# Mutating an antibody Fv against a Parcubacteria GIY-YIG protein

Target, a GIY-YIG domain-containing protein from the Parcubacteria group: MYFLYVLKSIERGRRYIGIAKDIDKRLFEHNSGRVRSTKAYIPWHVVHKEVYDTKMDARNREAELKRHSWKRNELFNSLGI

Starting Fv: VH: EVQLVQSGAEVKKPGESLKISCKGSGYNFTYHTIHWVRQAPGQRLEWMGSIYSFPGYPAYNQKFKDRFVFSLDTSVSTAYLQISSLKAEDTAVYYCARDTHLAMDYWGQGTTVTVSS VL: DIQMTQSPSSVSASVGDRVTITCSASQGIFFSLNWYQQKPGKAPKLLIYHAKKLQSGVPSRFSGSGSGTDFTLTISSLQPEDFATYYCQYDYLNIPTFGGGTKLEIK

Co-folded model of the target and the binder:
């Protein structure tokens, strides 16, 4: 199984969309400063997750949300973020 | 084998404090969130909140924000729940559980807390 | 916020019976409905995650179904060790919400 996940920074309200096989390990990497795009806004927490049978399905969902701002905004509005 | 082992039962008086430990083994403790779940006698399971393993950030159910403190000591793979100013209504079994971001897959055995005058 | 309605609150059944337990969420666009078994004096045990996926080590007589707002746990042929309380749990915005439980008793 593979996850699409959404992070929100606790102090700044920034959001980040990613995919991972292991969200816990990936969250540790973000919060330990090992991810260039997110280290400036540590700490992060998980606010949304979707599970997919394959990595490719998770990638397709990630690409959909990153490509289409209205889909991404609709998701964030539904989550109250 | 993944295990969560909690500290033993506590009998307390109103106004006292206690600290429950939850020691994880058989997995990388810093890669997992720990949930705290309460069950009063005859009641349903009640989520109290969670603590992210790193950097140890708590997230509380609003109901439990005032007297309940979550903490970690990653050097001994242990999560803690501290309850201050105990009330009779705090009488319950307190569980820790490991998160998979789908479900709580492993649970501690529970710590029974009795608060009585 | 999400409300979980679990029914029935109790059920009496015999060994070998088929039992169905339902859980309804007040809002349903989420994939994270789980089922737990709890025996007296013991911690809950995960049975079913993501509505339909069987946790490792759980007997195949347990199955989950449903989508949207309505979900079902089915035990196809009760065994003596299945008499317990069952809880559903819905995960919305990282806020777990538990159902009221269903106590499964021997008839």

The site joined a target helix carrying Asp24 and Phe28 to a strand running through Val46, His48 and Lys49. In the starting model, the heavy chain covered the helix, the light chain lay along the strand, and CDR-H3 reached both.

All structures and binding effects were computed, not measured. Numbering is sequential along each chain; binder residues are marked heavy or light, and unmarked residues are the target's. Each mutant was built on and compared with the reference, the best design so far.

## The helix face and the strand opposite

The first mutant combined heavy p.Tyr31Ser + light p.Lys53Pro. The tyrosine had rested against Lys25 and Phe28, the lysine against Met1. Applied to this binder, the pair was predicted to be detrimental to binding. No reliable complex emerged, so lost aromatic packing and a constrained light loop remained only possible explanations.

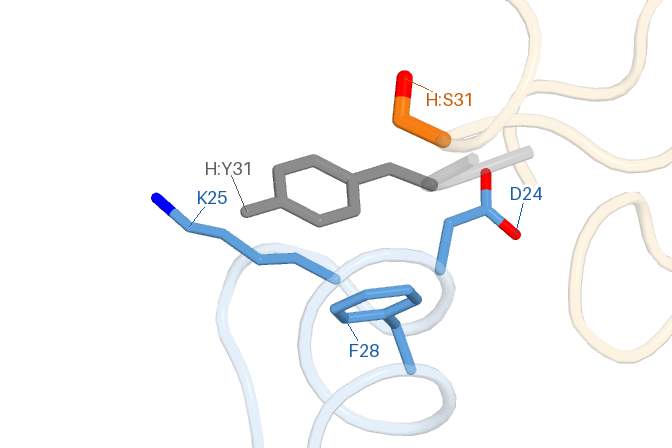
Heavy p.Tyr31Ser beside Asp24, Lys25 and Phe28, with the old side chain gray, the new one orange and target residues blue. These views use one predicted model apiece and draw its polar contacts as dashes; the description keeps to bonds found in a majority of the models.

Next came heavy p.Phe54Leu + light p.Phe31Tyr + light p.Asp91Ser. Heavy Phe54 had covered Phe28, Asn31 and Ser32; light Phe31 had lain along Lys49, Glu50 and Val51; light Asp91 had formed a salt bridge with Lys49. The set amounted to a predicted downgrade. Again the binding pose was uncertain, and no single mutation could be blamed.

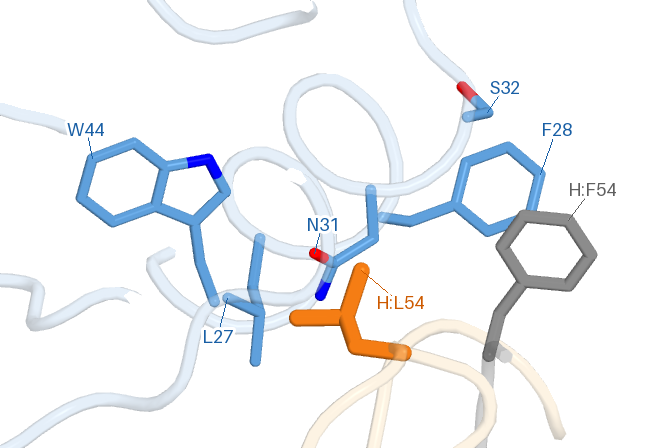
Heavy p.Phe54Leu, laid onto the earlier design's pose, near Phe28, Asn31 and Ser32.

## Around target Asp24

In heavy p.Asp99Asn + light p.Tyr49Ala, the aspartate had sat near the like-charged Asp24, while the tyrosine had grazed Met1. The modelled interaction gained strength, and this mutant became the reference. Heavy Asn99 only brushed Asp24, and light Ala49 made no lasting contact. Heavy His101 gained a backbone hydrogen bond to Asp24, though light Asp91 lost its salt bridge. Relief of charge repulsion plausibly helped, but neither mutation was tested alone.

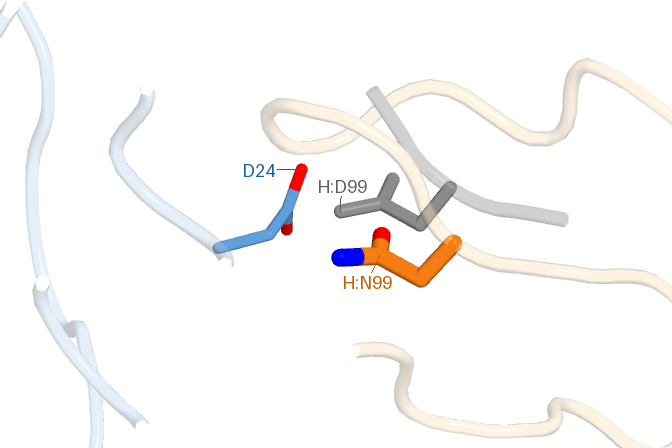
Heavy p.Asp99Asn beside Asp24.

Heavy p.Thr100Lys + light p.Ser32Leu replaced residues in marginal contact with Asp24 and Lys49, respectively. The pair was predicted to be detrimental. Heavy Lys100 stayed peripheral, while light Leu32 packed against Lys49. A bulky nonpolar group may have suited that charged neighbour poorly.

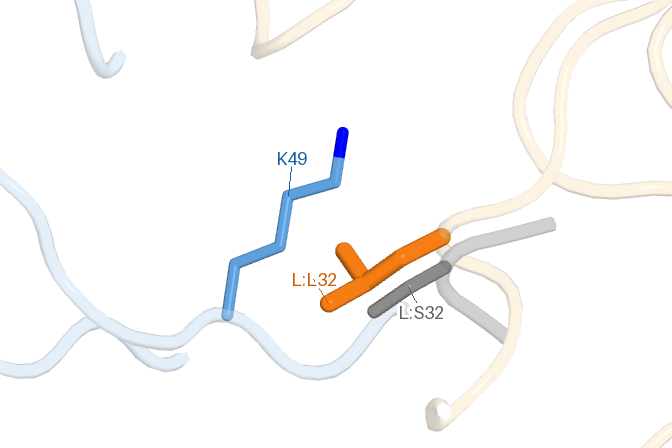
Light p.Ser32Leu beside Lys49.

The lysine returned in heavy p.Thr30Val + heavy p.His32Tyr + heavy p.Thr100Lys. The outgoing residues had, in order, packed against Phe28, leaned on Asp24 and skimmed Asp24. This was a computed upgrade, and all three mutations were carried forward. Each kept its partner, and heavy His101 added a hydrogen bond to the Ile23 backbone. Valine may have matched the Phe28 ring better, and lysine the nearby negative charge, but credit could not be divided.

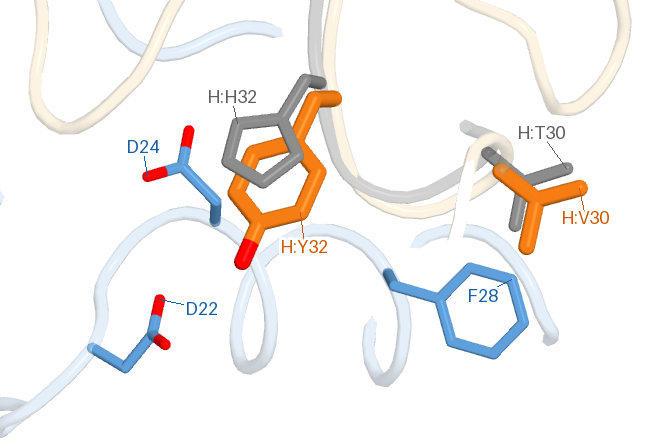
Heavy p.His32Tyr + heavy p.Thr30Val near Asp22, Asp24 and Phe28.

## CDR-H3 and the flanking loops

Heavy p.Leu102Ile altered a residue lying against Val46 and Lys49. The modelled interaction lost strength. Isoleucine kept only Lys49, and heavy His101 let go of Ile23, although the light Asp91 salt bridge returned. Branching nearer the backbone may have disturbed the loop.

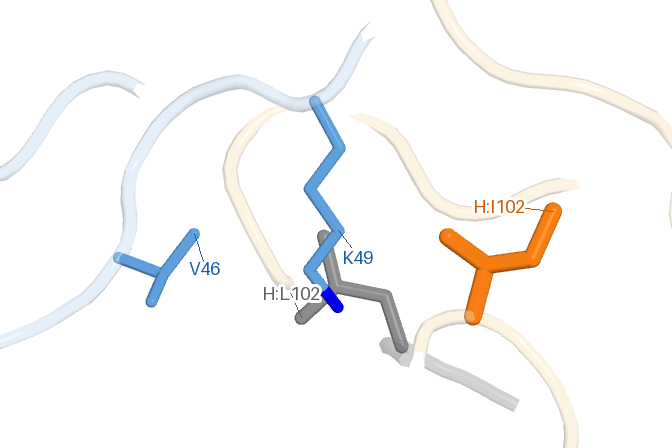
Heavy p.Leu102Ile beside Val46 and Lys49.

Before heavy p.Tyr52Gln + light p.His50Phe, the tyrosine had touched Leu27, and the histidine had packed against Phe3, Lys49 and Val51 while hydrogen bonding to Lys49. The pair was predicted to be roughly neutral and was not kept. Heavy Gln52 retained Leu27 and added hydrogen bonds to Asn31 and the Trp44 backbone. Light Phe50 touched Met1 and Phe3 but left Lys49, and heavy His101 again released Ile23. Gains and losses may have cancelled.

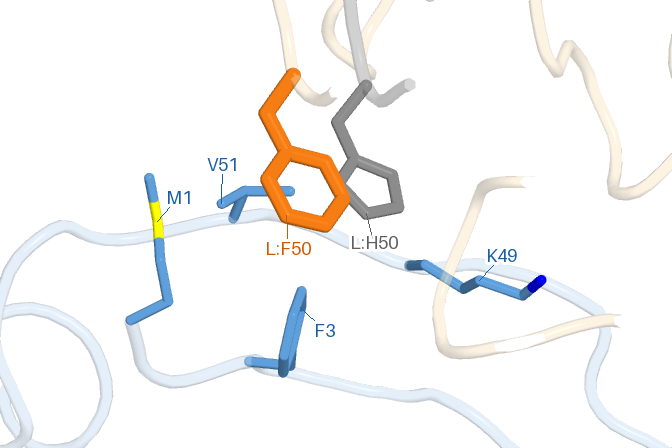
Light p.His50Phe among Met1, Phe3, Lys49 and Val51.

Heavy p.Val30Arg + heavy p.Phe54Met + light p.Phe30Ile followed. Both heavy residues had touched Phe28, the phenylalanine also reaching Asn31 and Ser32; light Phe30 had no stable partner. This amounted to a neutral change in predicted binding, and the reference stood. Both new heavy side chains still met Phe28, though the methionine missed Ser32, and light Ile30 stayed clear of the target. Long aliphatic segments apparently sufficed to cover the ring.

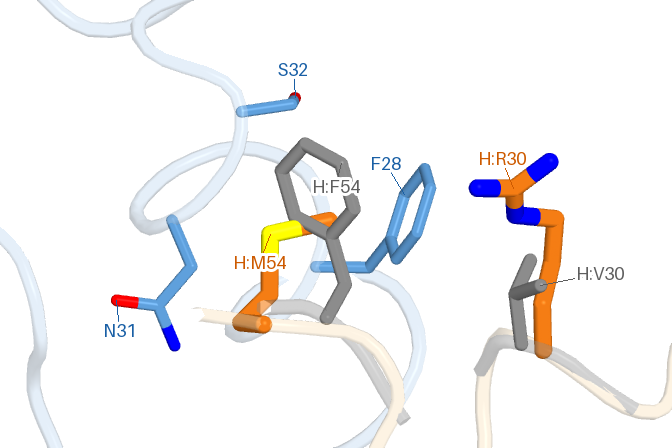
Heavy p.Phe54Met + heavy p.Val30Arg near Phe28, Asn31 and Ser32.

In heavy p.Val30Leu + heavy p.His101Arg, the valine had touched Phe28. The histidine had packed against Phe3 and Ile23, bonding to the Ile23 backbone and, through its own backbone, to Asp24 and Lys49. The computed interaction weakened. Heavy Leu30 kept Phe28, but heavy Arg101 reached the backbones of Met1 and Lys21, giving up Ile23 and Lys49. Arginine was probably too long for the histidine's niche.

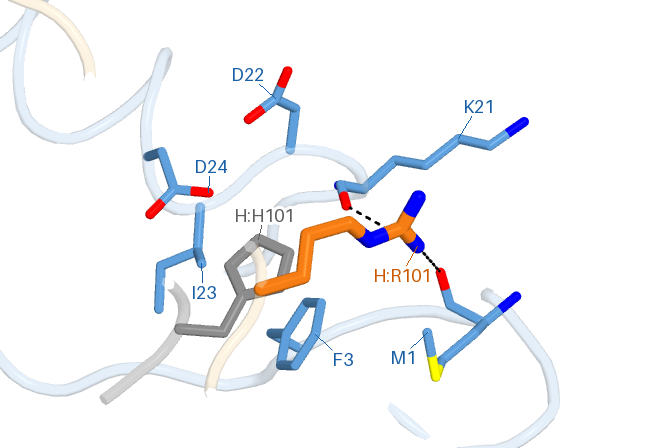
Heavy p.His101Arg near Met1, Phe3, Lys21, Ile23 and Asp24.

Heavy p.Leu102Asp revisited the leucine against Val46 and Lys49. It was predicted to be detrimental. The aspartate formed a salt bridge with Lys49, but Val46 contact vanished, as did the hold of heavy His101 on Ile23. The ion pair perhaps failed to repay the cost of partly burying a charge.

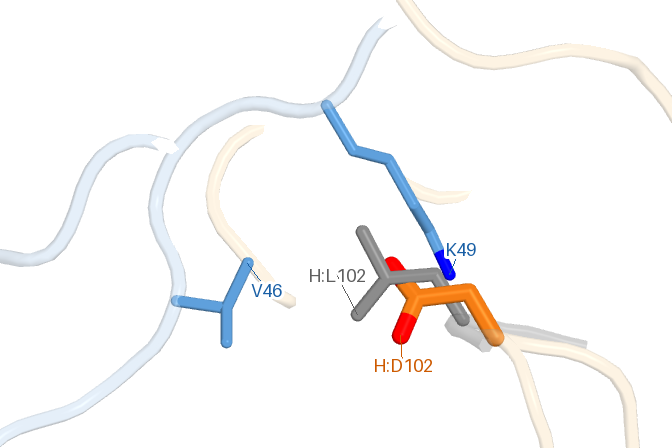
Heavy p.Leu102Asp beside Val46 and Lys49.

Heavy p.Val30Leu + heavy p.Leu102Gln replaced the same leucine along with the valine on Phe28. The pair was neutral in the prediction and was set aside. Heavy Leu30 kept Phe28, and heavy Gln102 kept only Lys49, so losing Val46 seemed insufficient to explain the isoleucine and aspartate results. Unlike those residues, glutamine left heavy His101 on Ile23. The tolerance of heavy Leu30 here also pointed to heavy Arg101 as the earlier liability.

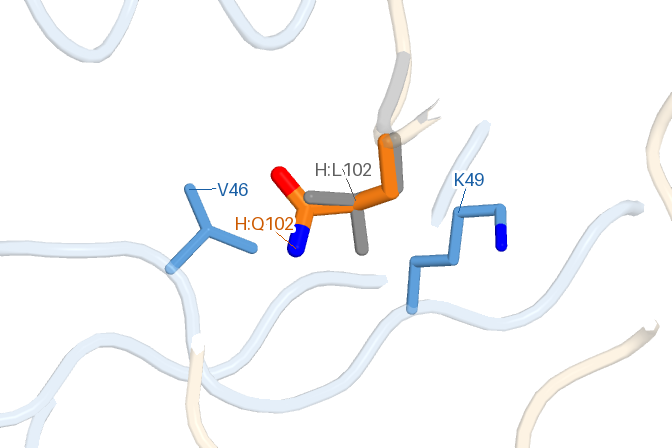
Heavy p.Leu102Gln beside Val46 and Lys49.

## The two flanks of the site

Light p.Leu93Phe enlarged a residue touching Val47 and Ile81. The modelled interaction lost strength. The ring met Leu79 instead, and neighbouring light Asn94 lost His45, suggesting that the larger group fitted poorly against the strand.

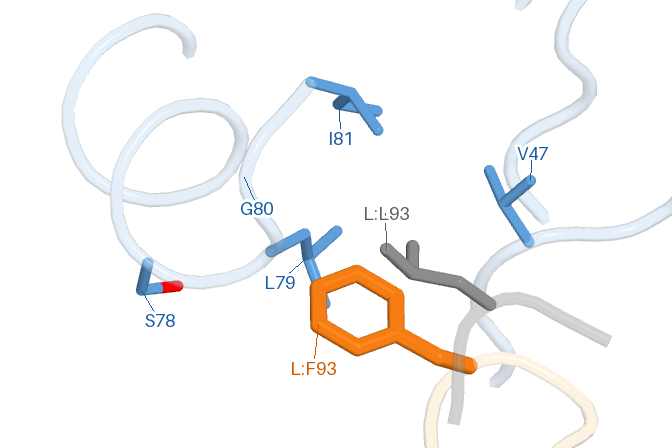
Light p.Leu93Phe near Val47, Leu79 and Ile81.

Heavy p.Tyr32Phe + heavy p.Lys100Trp + light p.Lys53Leu replaced a ring against Asp24, a lysine at the fringe of Asp24 and a lysine against Met1. The set was predicted to be detrimental. All three positions kept their partners, so direct contacts explained little. Removing a hydroxyl and positive charges near an acidic surface may have mattered.

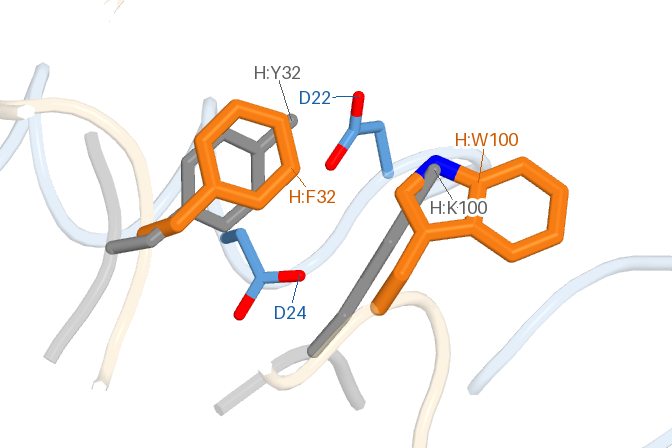
Heavy p.Tyr32Phe + heavy p.Lys100Trp near Asp22 and Asp24.

In heavy p.Tyr31Arg + heavy p.Asn99Lys, the tyrosine had covered Lys25 and Phe28, while the asparagine had just reached Asp24. This was a large predicted downgrade. Heavy Arg31 touched Asp24 and Lys25 but abandoned Phe28, heavy Lys99 formed no salt bridge, and heavy His101 lost Ile23. Extra positive charge apparently could not replace the aromatic packing, though either mutation might have been responsible.

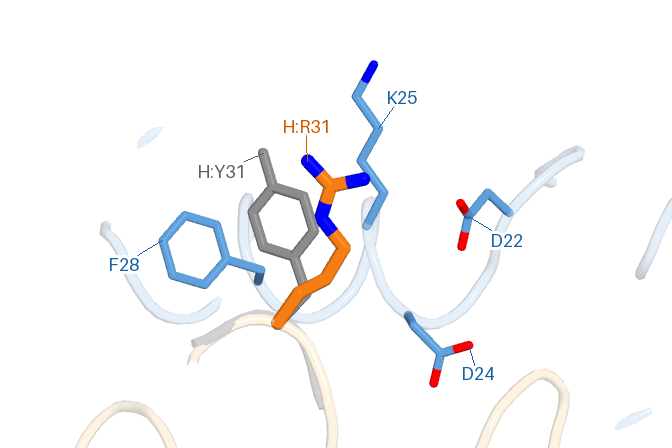
Heavy p.Tyr31Arg near Asp22, Asp24, Lys25 and Phe28.

## CDR-L3 and the target strand

Light p.Tyr92Gln changed a residue that had packed against Leu79 and hydrogen bonded to its backbone. The computed interaction strengthened, making this the reference. Glutamine packed against His48 and hydrogen bonded to it, light Leu93 paired backbone to backbone with Val47, and light Asp91 regained Lys49. The slimmer polar side chain probably let the loop settle along the strand, outweighing the hydrogen bonds that heavy His101 lost to Ile23 and Lys49.

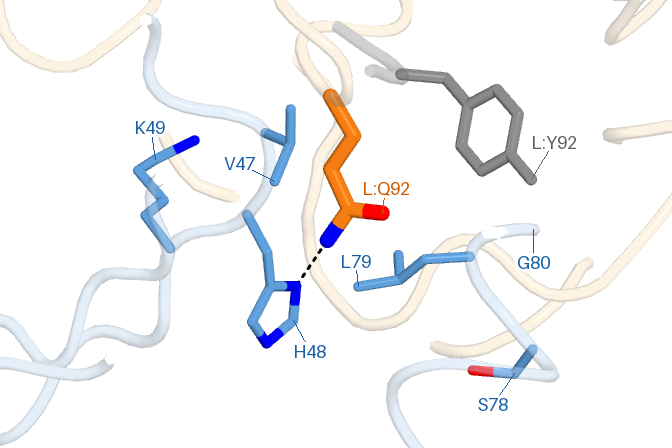
Light p.Tyr92Gln near Val47, His48, Lys49 and Leu79.

Light p.Lys53Ile + light p.Leu93Gln replaced a lysine now salt-bridged to Asp53 and the leucine packed and backbone-bonded against Val47. The pair was predicted to be about neutral and was not adopted. Light Ile53 packed against Val51, while light Gln93 left Val47 and only grazed His45 and Val46. New nonpolar contact may have offset the losses.

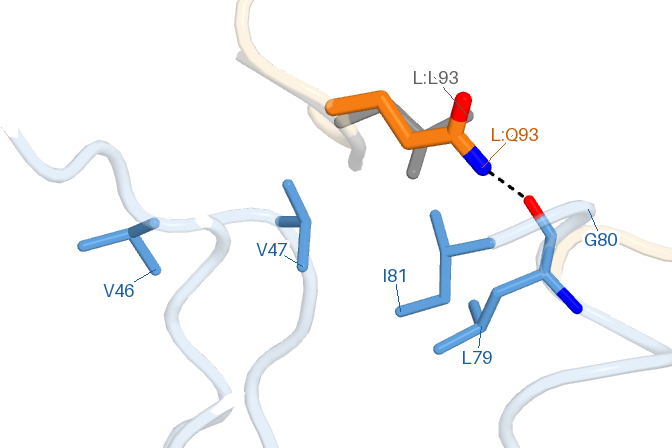
Light p.Leu93Gln, from the double mutant, near Val46, Val47, Leu79 and Ile81.

Light p.Leu93Gln alone removed the same leucine from Val47. It amounted to a predicted downgrade. Both the packing and the backbone hydrogen bond disappeared again, suggesting that leucine anchored the loop and that light Ile53 had compensated in the double mutant.

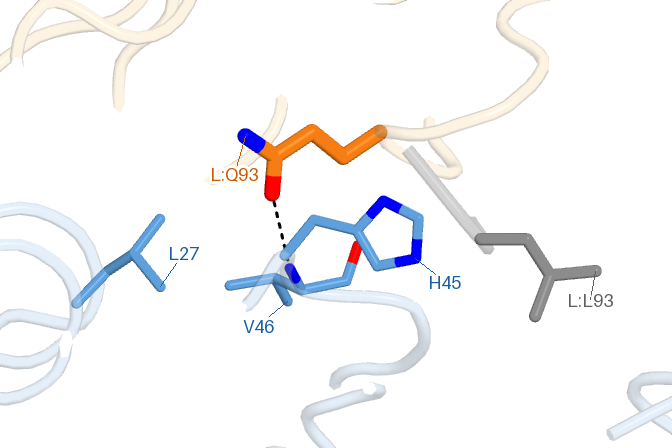
Light p.Leu93Gln, with the old binder laid onto the new pose, near Leu27, His45 and Val46.

## What the target favored

The best design carried heavy p.Thr30Val + p.His32Tyr + p.Asp99Asn + p.Thr100Lys and light p.Tyr49Ala + p.Tyr92Gln. Its interface was modelled with confidence, and its predicted binding was far better than that of the starting Fv.

Final Fv: VH: EVQLVQSGAEVKKPGESLKISCKGSGYNFVYYTIHWVRQAPGQRLEWMGSIYSFPGYPAYNQKFKDRFVFSLDTSVSTAYLQISSLKAEDTAVYYCARNKHLAMDYWGQGTTVTVSS VL: DIQMTQSPSSVSASVGDRVTITCSASQGIFFSLNWYQQKPGKAPKLLIAHAKKLQSGVPSRFSGSGSGTDFTLTISSLQPEDFATYYCQYDQLNIPTFGGGTKLEIK

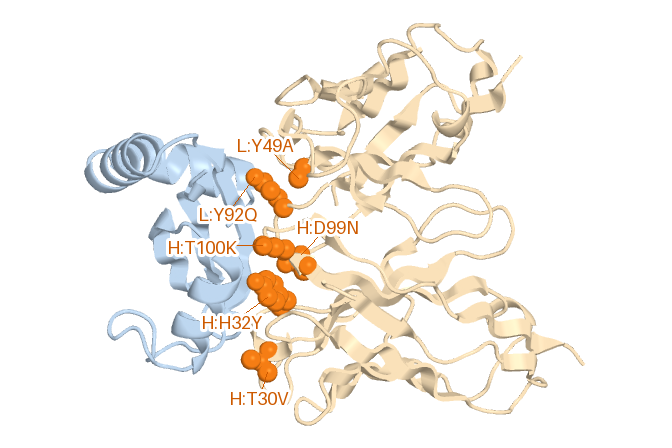
The final complex, with the target pale blue, the binder pale orange and side chains that differ from the start as orange spheres.

On the helix, the predictions favored nonpolar cover for Phe28. Heavy 30 and 54 accepted some variation, whereas both mutants lacking heavy Tyr31 fared worse. Near Asp24 they favored a combination of heavy Tyr32, Lys100 and neutral Asn99, which hydrogen bonded to it in the final model. At the centre, compact heavy His101 suited Phe3 and Ile23, and nothing tried improved on heavy Leu102 against Val46 and Lys49.

Along the strand, the clearest preferences were light Gln92, an amide for His48, and light Leu93, an aliphatic partner for Val47, with light Asp91 and His50 supplying polar contacts to Lys49. The predictions argued against isoleucine or aspartate at heavy 102 and an aromatic or polar replacement at light 93. Less certainly, since they came with other mutations, they also disfavored either charge at heavy 99, arginine at heavy 101 and leucine at light 32.